# Tuning an antibody against TnpV, side chain by side chain

The starting design is an antibody Fv that sits across a helical surface of a TnpV protein from Eubacteriales. Every structure and binding outcome here is a computational prediction, and none comes from an assay.

Target sequence: MSYLITYTNVNGYLIPNLTFKSGEQMEQLGKYGFLRRDYLKNHKNSLYQVMLLQDTIGGHLLEVDKVARAREEVILKQLEEKEPLSDKEADQMAWVRAANQHRAIAEEIILRELL

Starting design: VH: QVQLVQSGAEVKKPGSSVKVSCKASGGTFSNYDLSWVRQAPGQGLEWMGGIIPAIDVANYAQKFQGRVTITADESTSTAYMELSSLRSEDTAVYYCARHGLFAGLALGIWGQGTMVTVSS VL: DIQMTQSPSTLSASVGDRVTITCRASRDISSYLAWYQQKPGKAPKLLIYLTRKLHSGVPSRFSGSGSGTEFTLTISSLQPDDFATYYCQQADSSLPYTFGGGTKVEIK

The two are predicted to dock like this:
């Protein structure tokens, strides 16, 4: 049995064209799932290839994406309690800047665990 | 592998305070949130609060708000829980436990527990 | 706060029995549910996270299912080591995290 592995660009990320369950799962990834995949591909390639062949990579990446999003929401809620965001209707740009900073902090924490 | 080692058992008078420590080893302390969970004799588990060391933010269950303070010292990889105005119903085993990304926000690693007895 | 209701509170069973414990959340928690085992005098031990994912070292006779507000822990063939108290916990993005009241599995 032979596999043909080609790639399709999805939302700026290269996704392998798989006929397995993992191919379908990878179409549903958010940013943390894609970042985890790229880390494995570039820095743990032997493991990545084994997971591809065993059809376990898609499930792993969906799990990572799901838990990373839940953790992000916890961190963001805690940041807002400590540093409340400004009134969005009164000053939308100040709100956007503060919200983006909170997201950057949360992302940095999560990526330290993920990568 | 990560271990959580807690300070030893304490006997306290009503109205006093207790401070329990939880030292992490074998991993990066600031990457992981910590929770404090207590269990009175013969009772279930009760989440008291936790801390996100990376942003130095603690959070508390409403029942303990105002009596509990949770802190962390990254330089020593140690978290602390201080409970004040102790009552006899605070007699319990106090656990620290670690959240982690790869445990789906569940508490994957637990300390051994610290018995705190509040009696006259 | 999200209330977690476990049933039954106590369960008598024999070695080899199939055991099912249920946990109900007061609101939708998606799949953010964990199960813990605790033996007397010991710290709780994580069994299952994300409703159905086995934690490292947990025997395959343990399984989890459910979603949203209704969840189950199943032990397919009860072993002597499985007589313990079991707790569910929601670990949704909403604080506080909350535990169910526990289910004590006793020898029949």
């Amino acid at each position: 049995m032979s596999y043909l592995i080609t790639y399709t660009n999805v939302n700026g990320y290269l996704i392998p064209n798989l006929t397995f369950k993992s191919g379908e799962q990878m179409e549903q990834l958010g940013k943390y799932g894609f970042l985890r995949r790229d880390y494995l591909k570039n820095h743990k390639n032997s493991l990545y290839q084994v997971m591809l062949l065993q059809d376990t990579i898609g499930g792993h990446l969906l799990e990572v994406d799901k838990v990373a999003r839940a953790r992000e929401e916890v961190i963001l809620k805690q940041l807002e309690e400590k540093e409340p965001l400004s009134d969005k209707e009164a000053d939308q740009m100040a709100w956007v800047r503060a919200a983006n900073q909170h997201r950057a902090i949360a992302e940095e924490i999560i990526l330290r665990e993920l990568l | 592998q990560v271990q959580l080692v807690q300070s030893g058992a304490e006997v306290k008078k009503p109205g006093s305070s207790v401070k329990v420590s939880c030292k992490a080893s074998g991993g990066t302390f600031s990457n992981y949130d910590l929770s404090w969970v207590r269990q009175a004799p013969g009772q279930g588990l009760e989440w008291m609060g936790g801390i996100i060391p990376a942003i130095d933010v603690a959070n508390y269950a409403q029942k303990f708000q105002g009596r509990v303070t949770i802190t962390a010292d990254e330089s020593t990889s140690t978290a602390y829980m201080e409970l004040s105005s102790l009552r006899s119903e605070d007699t319990a085993v106090y656990y620290c436990a670690r959240h982690g990304l790869f445990a789906g926000l569940a508490l994957g690693i637990w300390g051994q527990g610290t018995m705190v007895t509040v009696s006259s | 706060d999200i209330q977690m209701t476990q049933s039954p509170s106590t369960l008598s069973a024999s070695v080899g029995d199939r055991v099912t414990i249920t946990c109900r959340a007061s609101r939708d928690i998606s799949s953010y549910l964990a199960w813990y085992q605790q033996k007397p005098g010991k710290a709780p031990k994580l069994l299952i996270y994300l409703t159905r994912k086995l934690h490292s070292g947990v025997p395959s006779r343990f399984s989890g299912s459910g979603s949203g507000t209704e969840f189950t822990l199943t032990i397919s063939s009860l072993q002597p080591d499985d007589f313990a108290t079991y707790y569910c916990q929601q670990a949704d993005s909403s604080l506080p995290y909350t535990f169910g009241g526990g289910t004590k599995v006793e020898i029949k």

Numbering is sequential along each chain. Heavy-chain CDR-H3 supplies a hydrophobic centre, with Leu101 resting against target Val67, Ala68 and Leu114. Heavy-chain Asp33 forms a salt bridge with target Arg71, and CDR-H2 lies along target Ile75 to Lys82. The light chain meets target residues including Glu63 and Lys66.

Each mutant is built on the running best, initially the starting design, and compared with it.

## Heavy-chain serine 30 to aspartate, glycine 104 to tryptophan and leucine 105 to tryptophan

Problem: What is the predicted effect of these substitutions on binding?

Solution: Negative, and strongly so. No reliable pose emerges. In heavy-chain CDR-H3, Gly104 originally grazes target Val67 and Leu105 rests against Ala70 and Arg71, so two tryptophans may overcrowd that helix. The CDR-H1 aspartate, near target Arg112, cannot be judged separately.

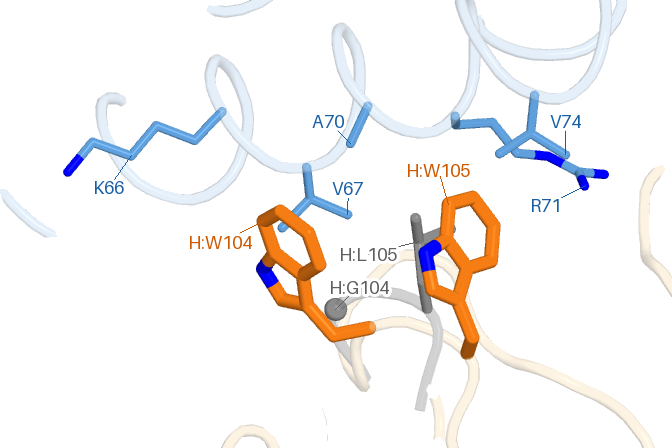
Heavy-chain glycine 104 and leucine 105 to tryptophan, with old side chains gray, new ones orange, and target Lys66, Val67, Ala70, Arg71 and Val74 blue. Each close-up shows one of several predicted models, with close polar atoms joined by dashes; the discussion ignores those that don't recur across predictions.

## Heavy-chain leucine 105 to phenylalanine and alanine 106 to glycine; light-chain arginine 52 to lysine

Problem: Is this mutant's predicted binding stronger or weaker?

Solution: Much weaker. Its placement is uncertain. Of the replaced residues, only heavy-chain Leu105 steadily touches the target, making an aromatic ring there a suspect, though the other substitutions could alter loop shape.

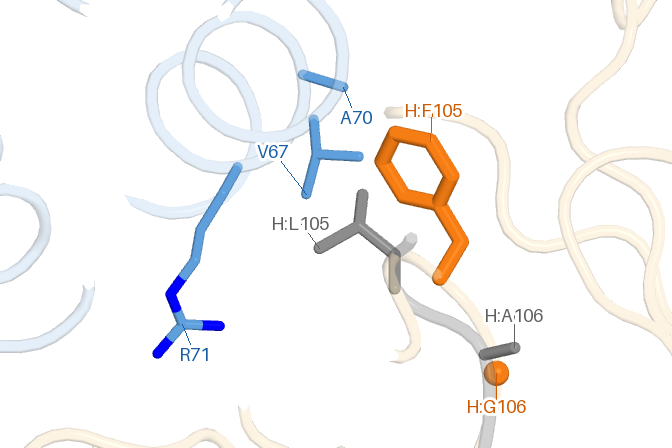
Heavy-chain leucine 105 to phenylalanine and alanine 106 to glycine, beside target Val67, Ala70 and Arg71.

## Heavy-chain serine 30 to threonine and phenylalanine 102 to isoleucine; light-chain serine 93 to glycine

Problem: Does this combination raise, lower or preserve predicted binding?

Solution: It lowers it. Beforehand, heavy-chain Phe102 in CDR-H3 leans on target Arg36, and light-chain Ser93 in CDR-L3 on target Glu73. Either contact might suffer, but without a dependable pose the cause stays open.

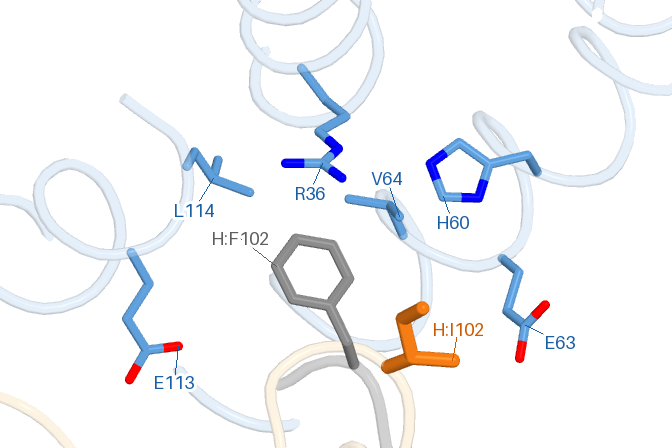
Heavy-chain phenylalanine 102 to isoleucine, near target Arg36, His60, Val64 and Leu114.

## Heavy-chain glycine 100 to serine

Problem: This substitution would impair recognition of the target. True?

Solution: Not true; recognition is predicted to improve. The CDR-H3 glycine makes no steady contact, and serine only brushes target Glu113, but its heavy-chain neighbours adjust. Leu101 gains a backbone hydrogen bond to target Glu113 while leaving Arg71, Phe102 reaches target Leu114, and Leu105 reaches target Val67. Being less flexible than glycine, serine may settle the loop. This mutant becomes the running best.

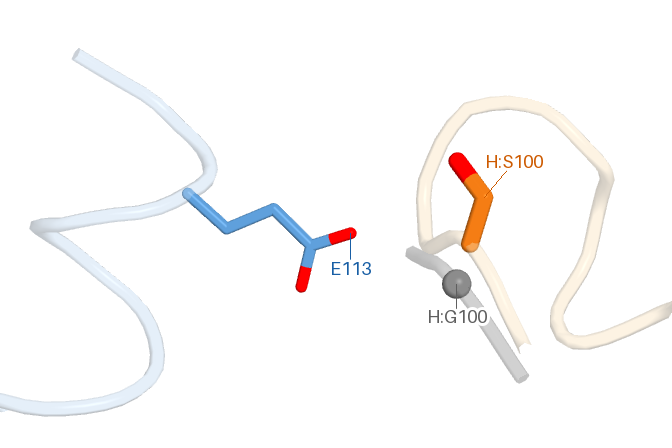
Heavy-chain glycine 100 to serine, beside target Glu113.

## Light-chain serine 93 to aspartate

Problem: What does this substitution do to binding?

Solution: It weakens predicted binding. Serine touches target Ala70 and hydrogen-bonds to Glu73. Aspartate keeps Ala70 and gains a backbone hydrogen bond to target Lys77 but loses Glu73, plausibly because the two carboxylates repel.

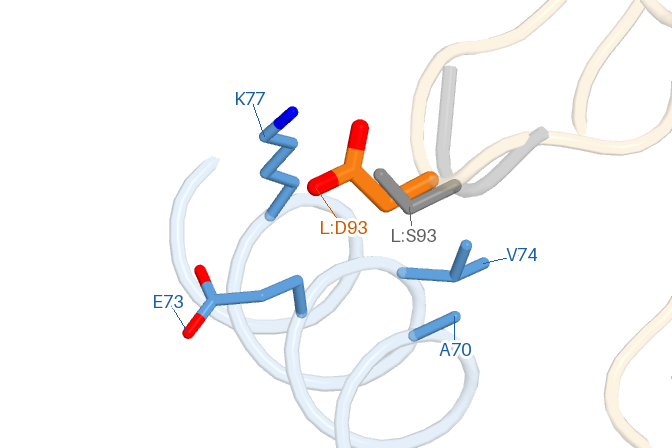
Light-chain serine 93 to aspartate, with target Ala70, Glu73, Val74 and Lys77.

## Heavy-chain glycine 104 to methionine

Problem: Does this substitution strengthen the antibody's hold?

Solution: No, predicted binding gets far weaker. No trustworthy pose remains. Glycine, which has no side chain, just reaches target Val67, so this lone substitution suggests that the loop cannot take bulk here without rearranging.

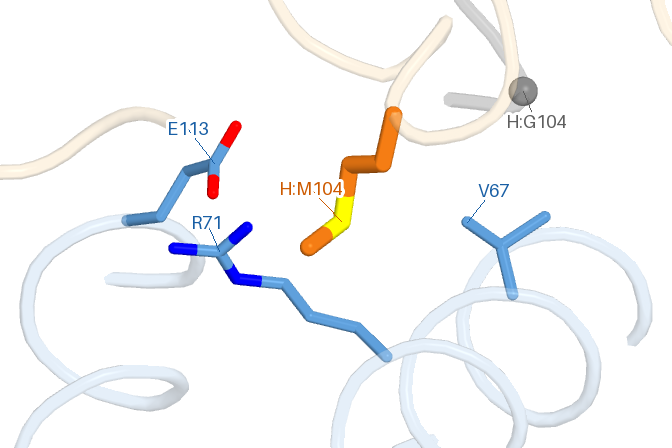
Heavy-chain glycine 104 to methionine, overlaid on the earlier pose with target Val67, Arg71 and Glu113.

## Heavy-chain asparagine 31 to glutamate; light-chain tyrosine 32 to glutamate

Problem: How does this pair affect predicted binding?

Solution: Negatively. In CDR-H1, position 31 loses its backbone hydrogen bond to target Arg71 and only skims Arg112 and Glu113. In CDR-L1, removing tyrosine costs a hydrogen bond to the backbone of target Lys66, plus packing against Lys66 and Ala70. Nearby opposite charges apparently cannot replace a close fit.

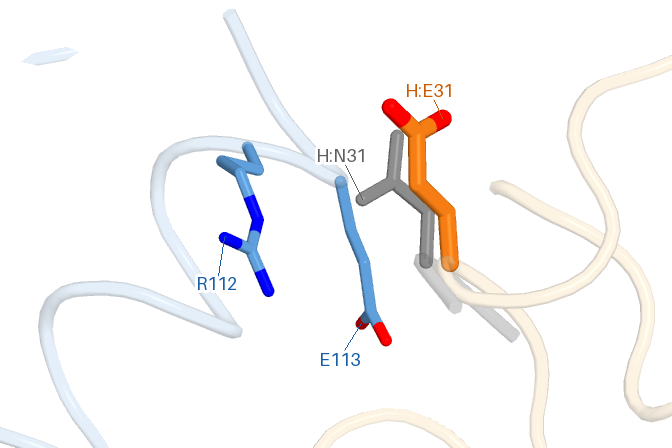
Heavy-chain asparagine 31 to glutamate, near target Arg112 and Glu113.

## Light-chain serine 30 to aspartate, serine 31 to aspartate and proline 96 to glycine

Problem: Pick the word for this mutant's modelled binding: stronger or weaker?

Solution: Stronger. Both CDR-L1 serines hydrogen-bond to target Lys66, and both aspartates form salt bridges with it. Charge pairing probably helps, although Gly96 in CDR-L3 could contribute without touching the target. In the heavy chain, Ser100 gains a hydrogen bond to target Glu113, while CDR-H2 loses packing against target Ile75 and Gln78. All three substitutions carry forward.

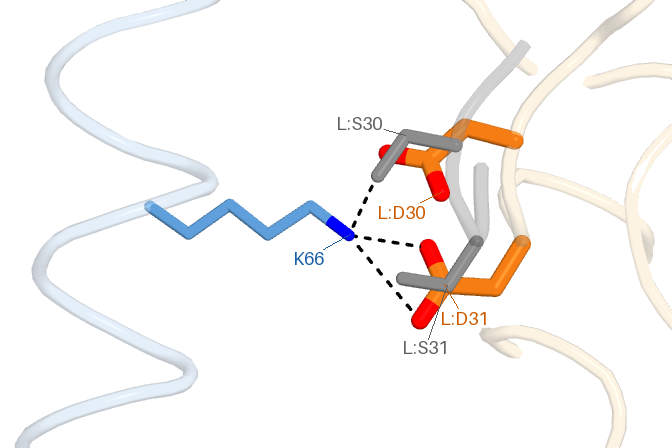
Light-chain serines 30 and 31 to aspartate, beside target Lys66.

## Light-chain aspartate 31 to tyrosine, tyrosine 49 to asparagine and lysine 53 to arginine

Problem: Is computed binding raised, lowered or preserved?

Solution: Lowered sharply. Tyr31 trades a salt bridge with target Lys66 for simple packing, and the shorter framework Asn49 loses tyrosine's hydrogen bond to target Glu63. Arg53 in CDR-L2 keeps lysine's salt bridge to Glu63, so the other two substitutions look likelier causes.

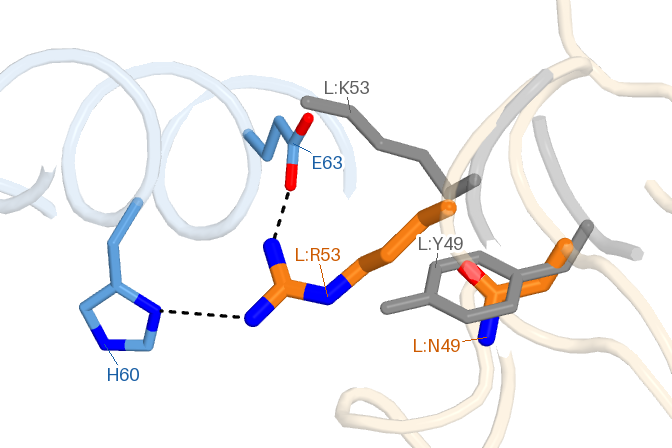
Light-chain lysine 53 to arginine and tyrosine 49 to asparagine, with target His60 and Glu63.

## Heavy-chain leucine 105 to valine

Problem: This substitution would impair target recognition. True?

Solution: True, predicted recognition is impaired. Leucine lies against target Val67 and Arg71, whereas valine scarcely reaches Val67. Both are hydrophobic, so leucine's extra length seems to matter.

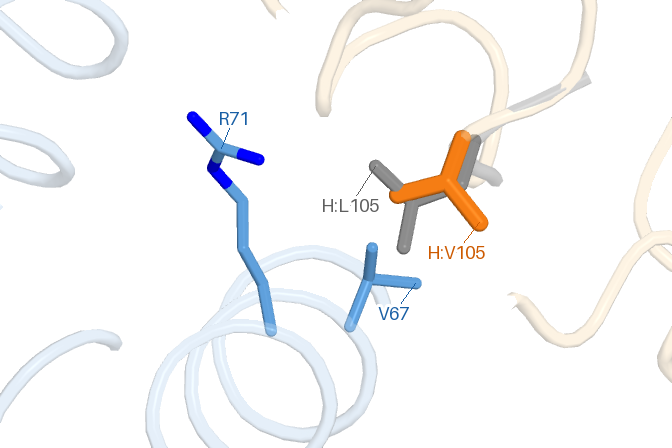
Heavy-chain leucine 105 to valine, facing target Val67 and Arg71.

## Heavy-chain isoleucine 52 to leucine and valine 57 to histidine; light-chain tyrosine 32 to phenylalanine

Problem: What do these substitutions do to binding?

Solution: They strengthen predicted binding. In heavy-chain CDR-H2, Leu52 firms up a glancing contact with target Ile75. His57 keeps target Gln78 and exchanges packing against Lys82 for a hydrogen bond to Glu81, which valine's side chain cannot make. Light-chain Phe32 spreads from target Lys66 onto the nonpolar Val67 and Ala70. Any of the three may contribute, and all join the running best.

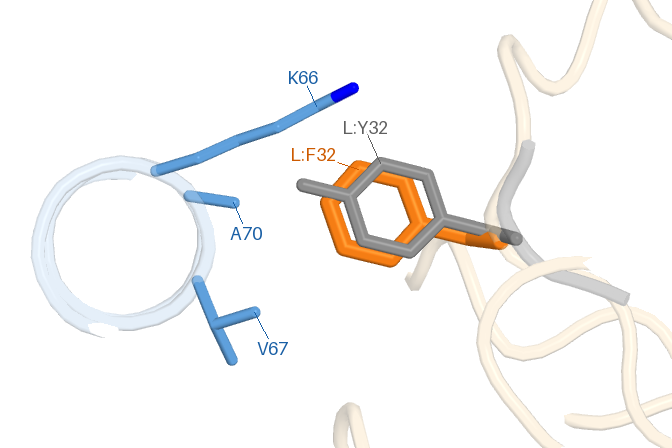
Light-chain tyrosine 32 to phenylalanine, with target Lys66, Val67 and Ala70.

## Heavy-chain asparagine 31 to serine and phenylalanine 102 to leucine; light-chain serine 93 to aspartate

Problem: Does this combination tighten the antibody's hold?

Solution: No, predicted binding stays roughly level. Heavy-chain Ser31 retains asparagine's contacts, while Leu102 keeps target Arg36 and Leu114 but loses His60, Val64 and Glu113. Light-chain Asp93, unfavorable alone earlier, now forms a salt bridge with target Arg71, so its effect may depend on its surroundings. The running best is unchanged.

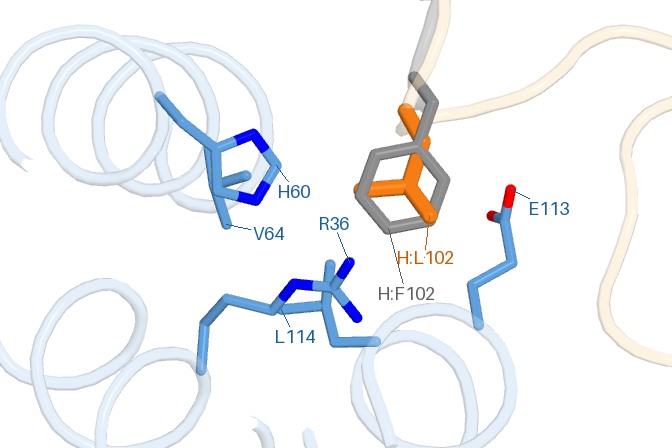
Heavy-chain phenylalanine 102 to leucine, among target Arg36, His60, Val64, Glu113 and Leu114.

## Heavy-chain asparagine 31 to serine, leucine 52 to asparagine and leucine 101 to valine

Problem: What is the expected effect on binding?

Solution: Neutral. Ser31 keeps the backbone hydrogen bond to target Arg71, and Asn52 swaps packing against target Ile75 for a hydrogen bond to Gln78. Val101 loses target Ala68, gains Arg71 and otherwise covers leucine's patch. These trades appear to balance, and none is kept.

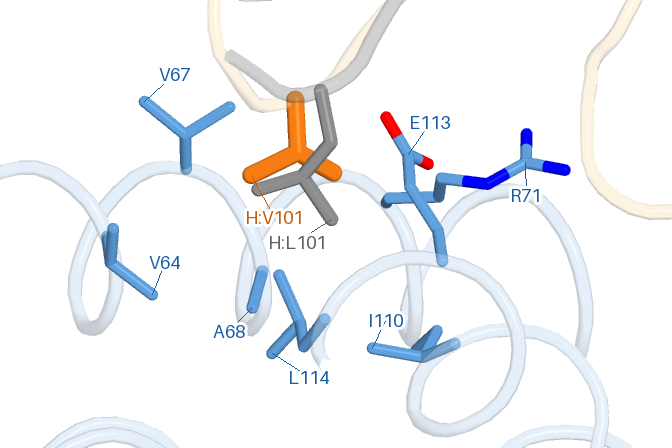
Heavy-chain leucine 101 to valine, near target Val67, Ala68, Arg71, Glu113 and Leu114.

## Heavy-chain histidine 57 to asparagine and glycine 104 to leucine

Problem: Should we expect stronger or weaker binding?

Solution: Far weaker, by prediction. Asn57 loses the hydrogen bond to target Glu81. Leu104 gains packing against target Val67, Arg71, Glu113 and Leu114, but heavy-chain Leu101 loses Val67 and Ala68. The new leucine seems to displace its neighbour, consistent with methionine's poor showing here, though Asn57 may share the blame.

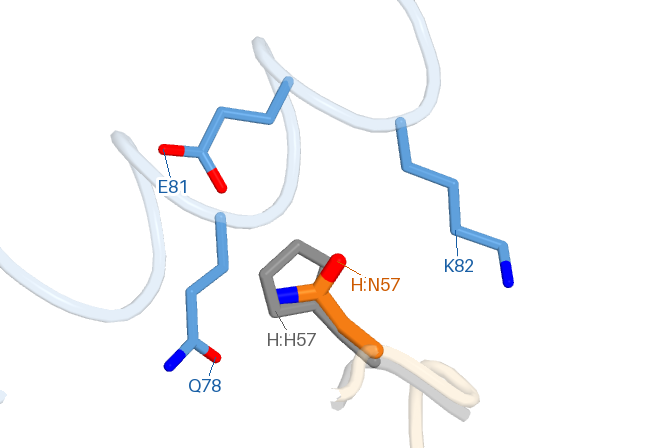
Heavy-chain histidine 57 to asparagine, beside target Gln78, Glu81 and Lys82.

## Heavy-chain phenylalanine 102 to leucine; light-chain lysine 53 to asparagine

Problem: Does this pair raise, lower or preserve modelled binding?

Solution: It raises it. Heavy-chain Leu102 again keeps only target Arg36 and Leu114, and light-chain Asn53 replaces a salt bridge to target Glu63 with a hydrogen bond. At target Lys82, heavy-chain His57 gains packing while Ile55 loses a backbone hydrogen bond. These contacts do not readily explain the gain. Both substitutions carry forward.

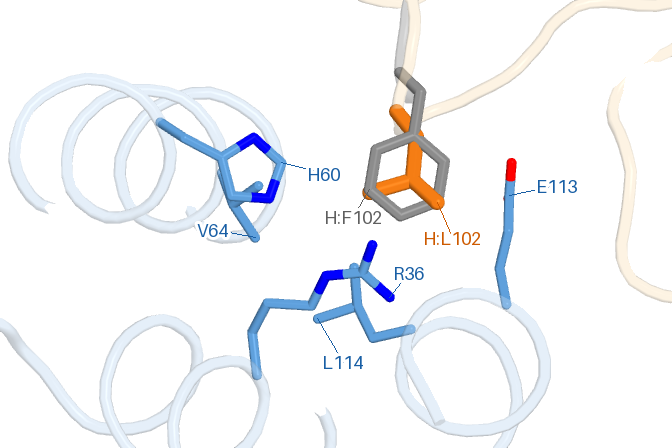
Heavy-chain phenylalanine 102 to leucine, with target Arg36, His60, Val64, Glu113 and Leu114.

## Light-chain aspartate 30 to leucine

Problem: This substitution would hurt recognition. True?

Solution: Not true; predicted recognition stays about steady. The salt bridge to target Lys66 disappears, and leucine finds no lasting contact. Light-chain Asp31 may be enough to partner that lysine. The running best keeps Asp30.

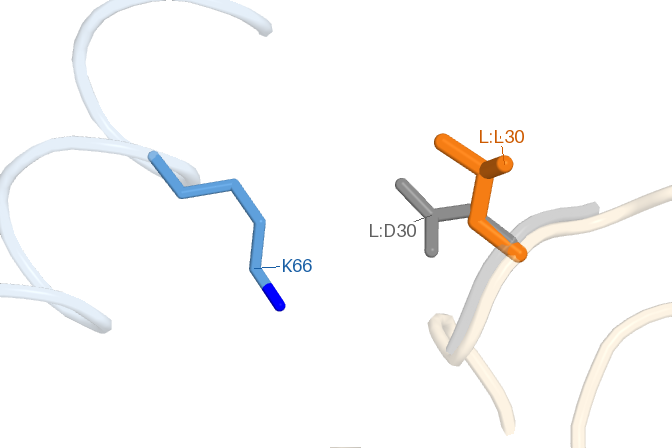
Light-chain aspartate 30 to leucine, near target Lys66.

## Heavy-chain asparagine 31 to tryptophan and leucine 101 to arginine; light-chain serine 93 to valine

Problem: What does this combination do to binding?

Solution: It greatly weakens predicted binding. Heavy-chain Arg101 hydrogen-bonds to the backbone of target Glu113 and Leu115, but gives up leucine's packing against Val67, Ala68, Ile110 and Leu114 and brings positive charge close to target Arg36. That is the likeliest cause, since heavy-chain Trp31 keeps asparagine's contacts and light-chain Val93 sits more snugly against target Val74.

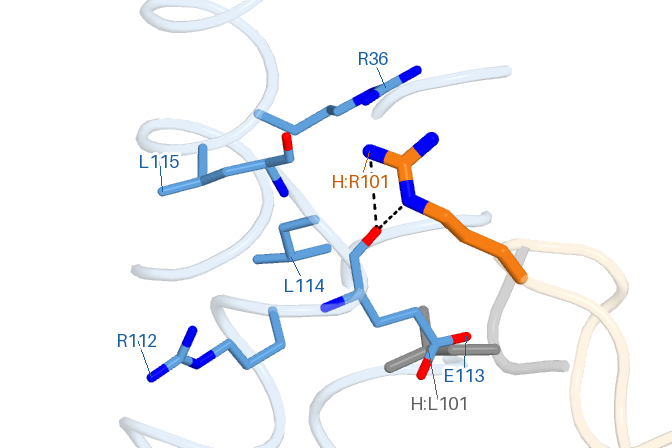
Heavy-chain leucine 101 to arginine, with the earlier binder overlaid on the new pose near target Arg36, Glu113, Leu114 and Leu115.

## The final design

The overall best is the mutant that adds heavy-chain Leu102 and light-chain Asn53. It also carries heavy-chain Leu52, His57 and Ser100, and light-chain Asp30, Asp31, Phe32 and Gly96. Its predicted binding is far better than the starting design's, with a confidently modelled interface.

Final design: VH: QVQLVQSGAEVKKPGSSVKVSCKASGGTFSNYDLSWVRQAPGQGLEWMGGILPAIDHANYAQKFQGRVTITADESTSTAYMELSSLRSEDTAVYYCARHSLLAGLALGIWGQGTMVTVSS VL: DIQMTQSPSTLSASVGDRVTITCRASRDIDDFLAWYQQKPGKAPKLLIYLTRNLHSGVPSRFSGSGSGTEFTLTISSLQPDDFATYYCQQADSSLGYTFGGGTKVEIK

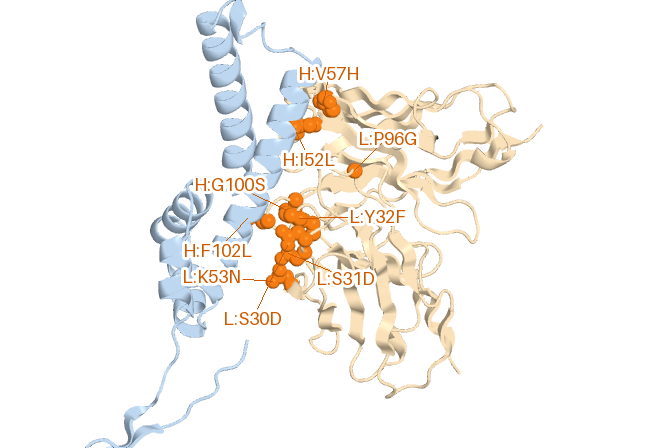
The final complex, with the target pale blue, the binder pale orange and side chains that differ from the start as orange spheres.

## What TnpV wants from a binder

The predictions favor a hydrophobic CDR-H3 with closely fitted side chains. Heavy-chain position 101 suits an aliphatic residue against target Val67 and Leu114, position 102 accepts leucine or phenylalanine, and position 105 prefers leucine. Serine at 100 and glycine at 104 appear to support that arrangement.

Around this centre, the favored designs pair heavy-chain Asp33 with target Arg71, light-chain aspartate at 31 and optionally 30 with target Lys66, and light-chain Asn53 with target Glu63. They keep an aromatic ring at light-chain 32 and a hydrogen bond from heavy-chain His57 to target Glu81, although most of these features are not tested alone.

The predictions argue against bulk at heavy-chain 104 and shortening at 105. Less directly, combined substitutions warn against aromatics at heavy-chain 105, arginine at heavy-chain 101, and stripping away the light chain's polar contacts with target Glu63 and Lys66.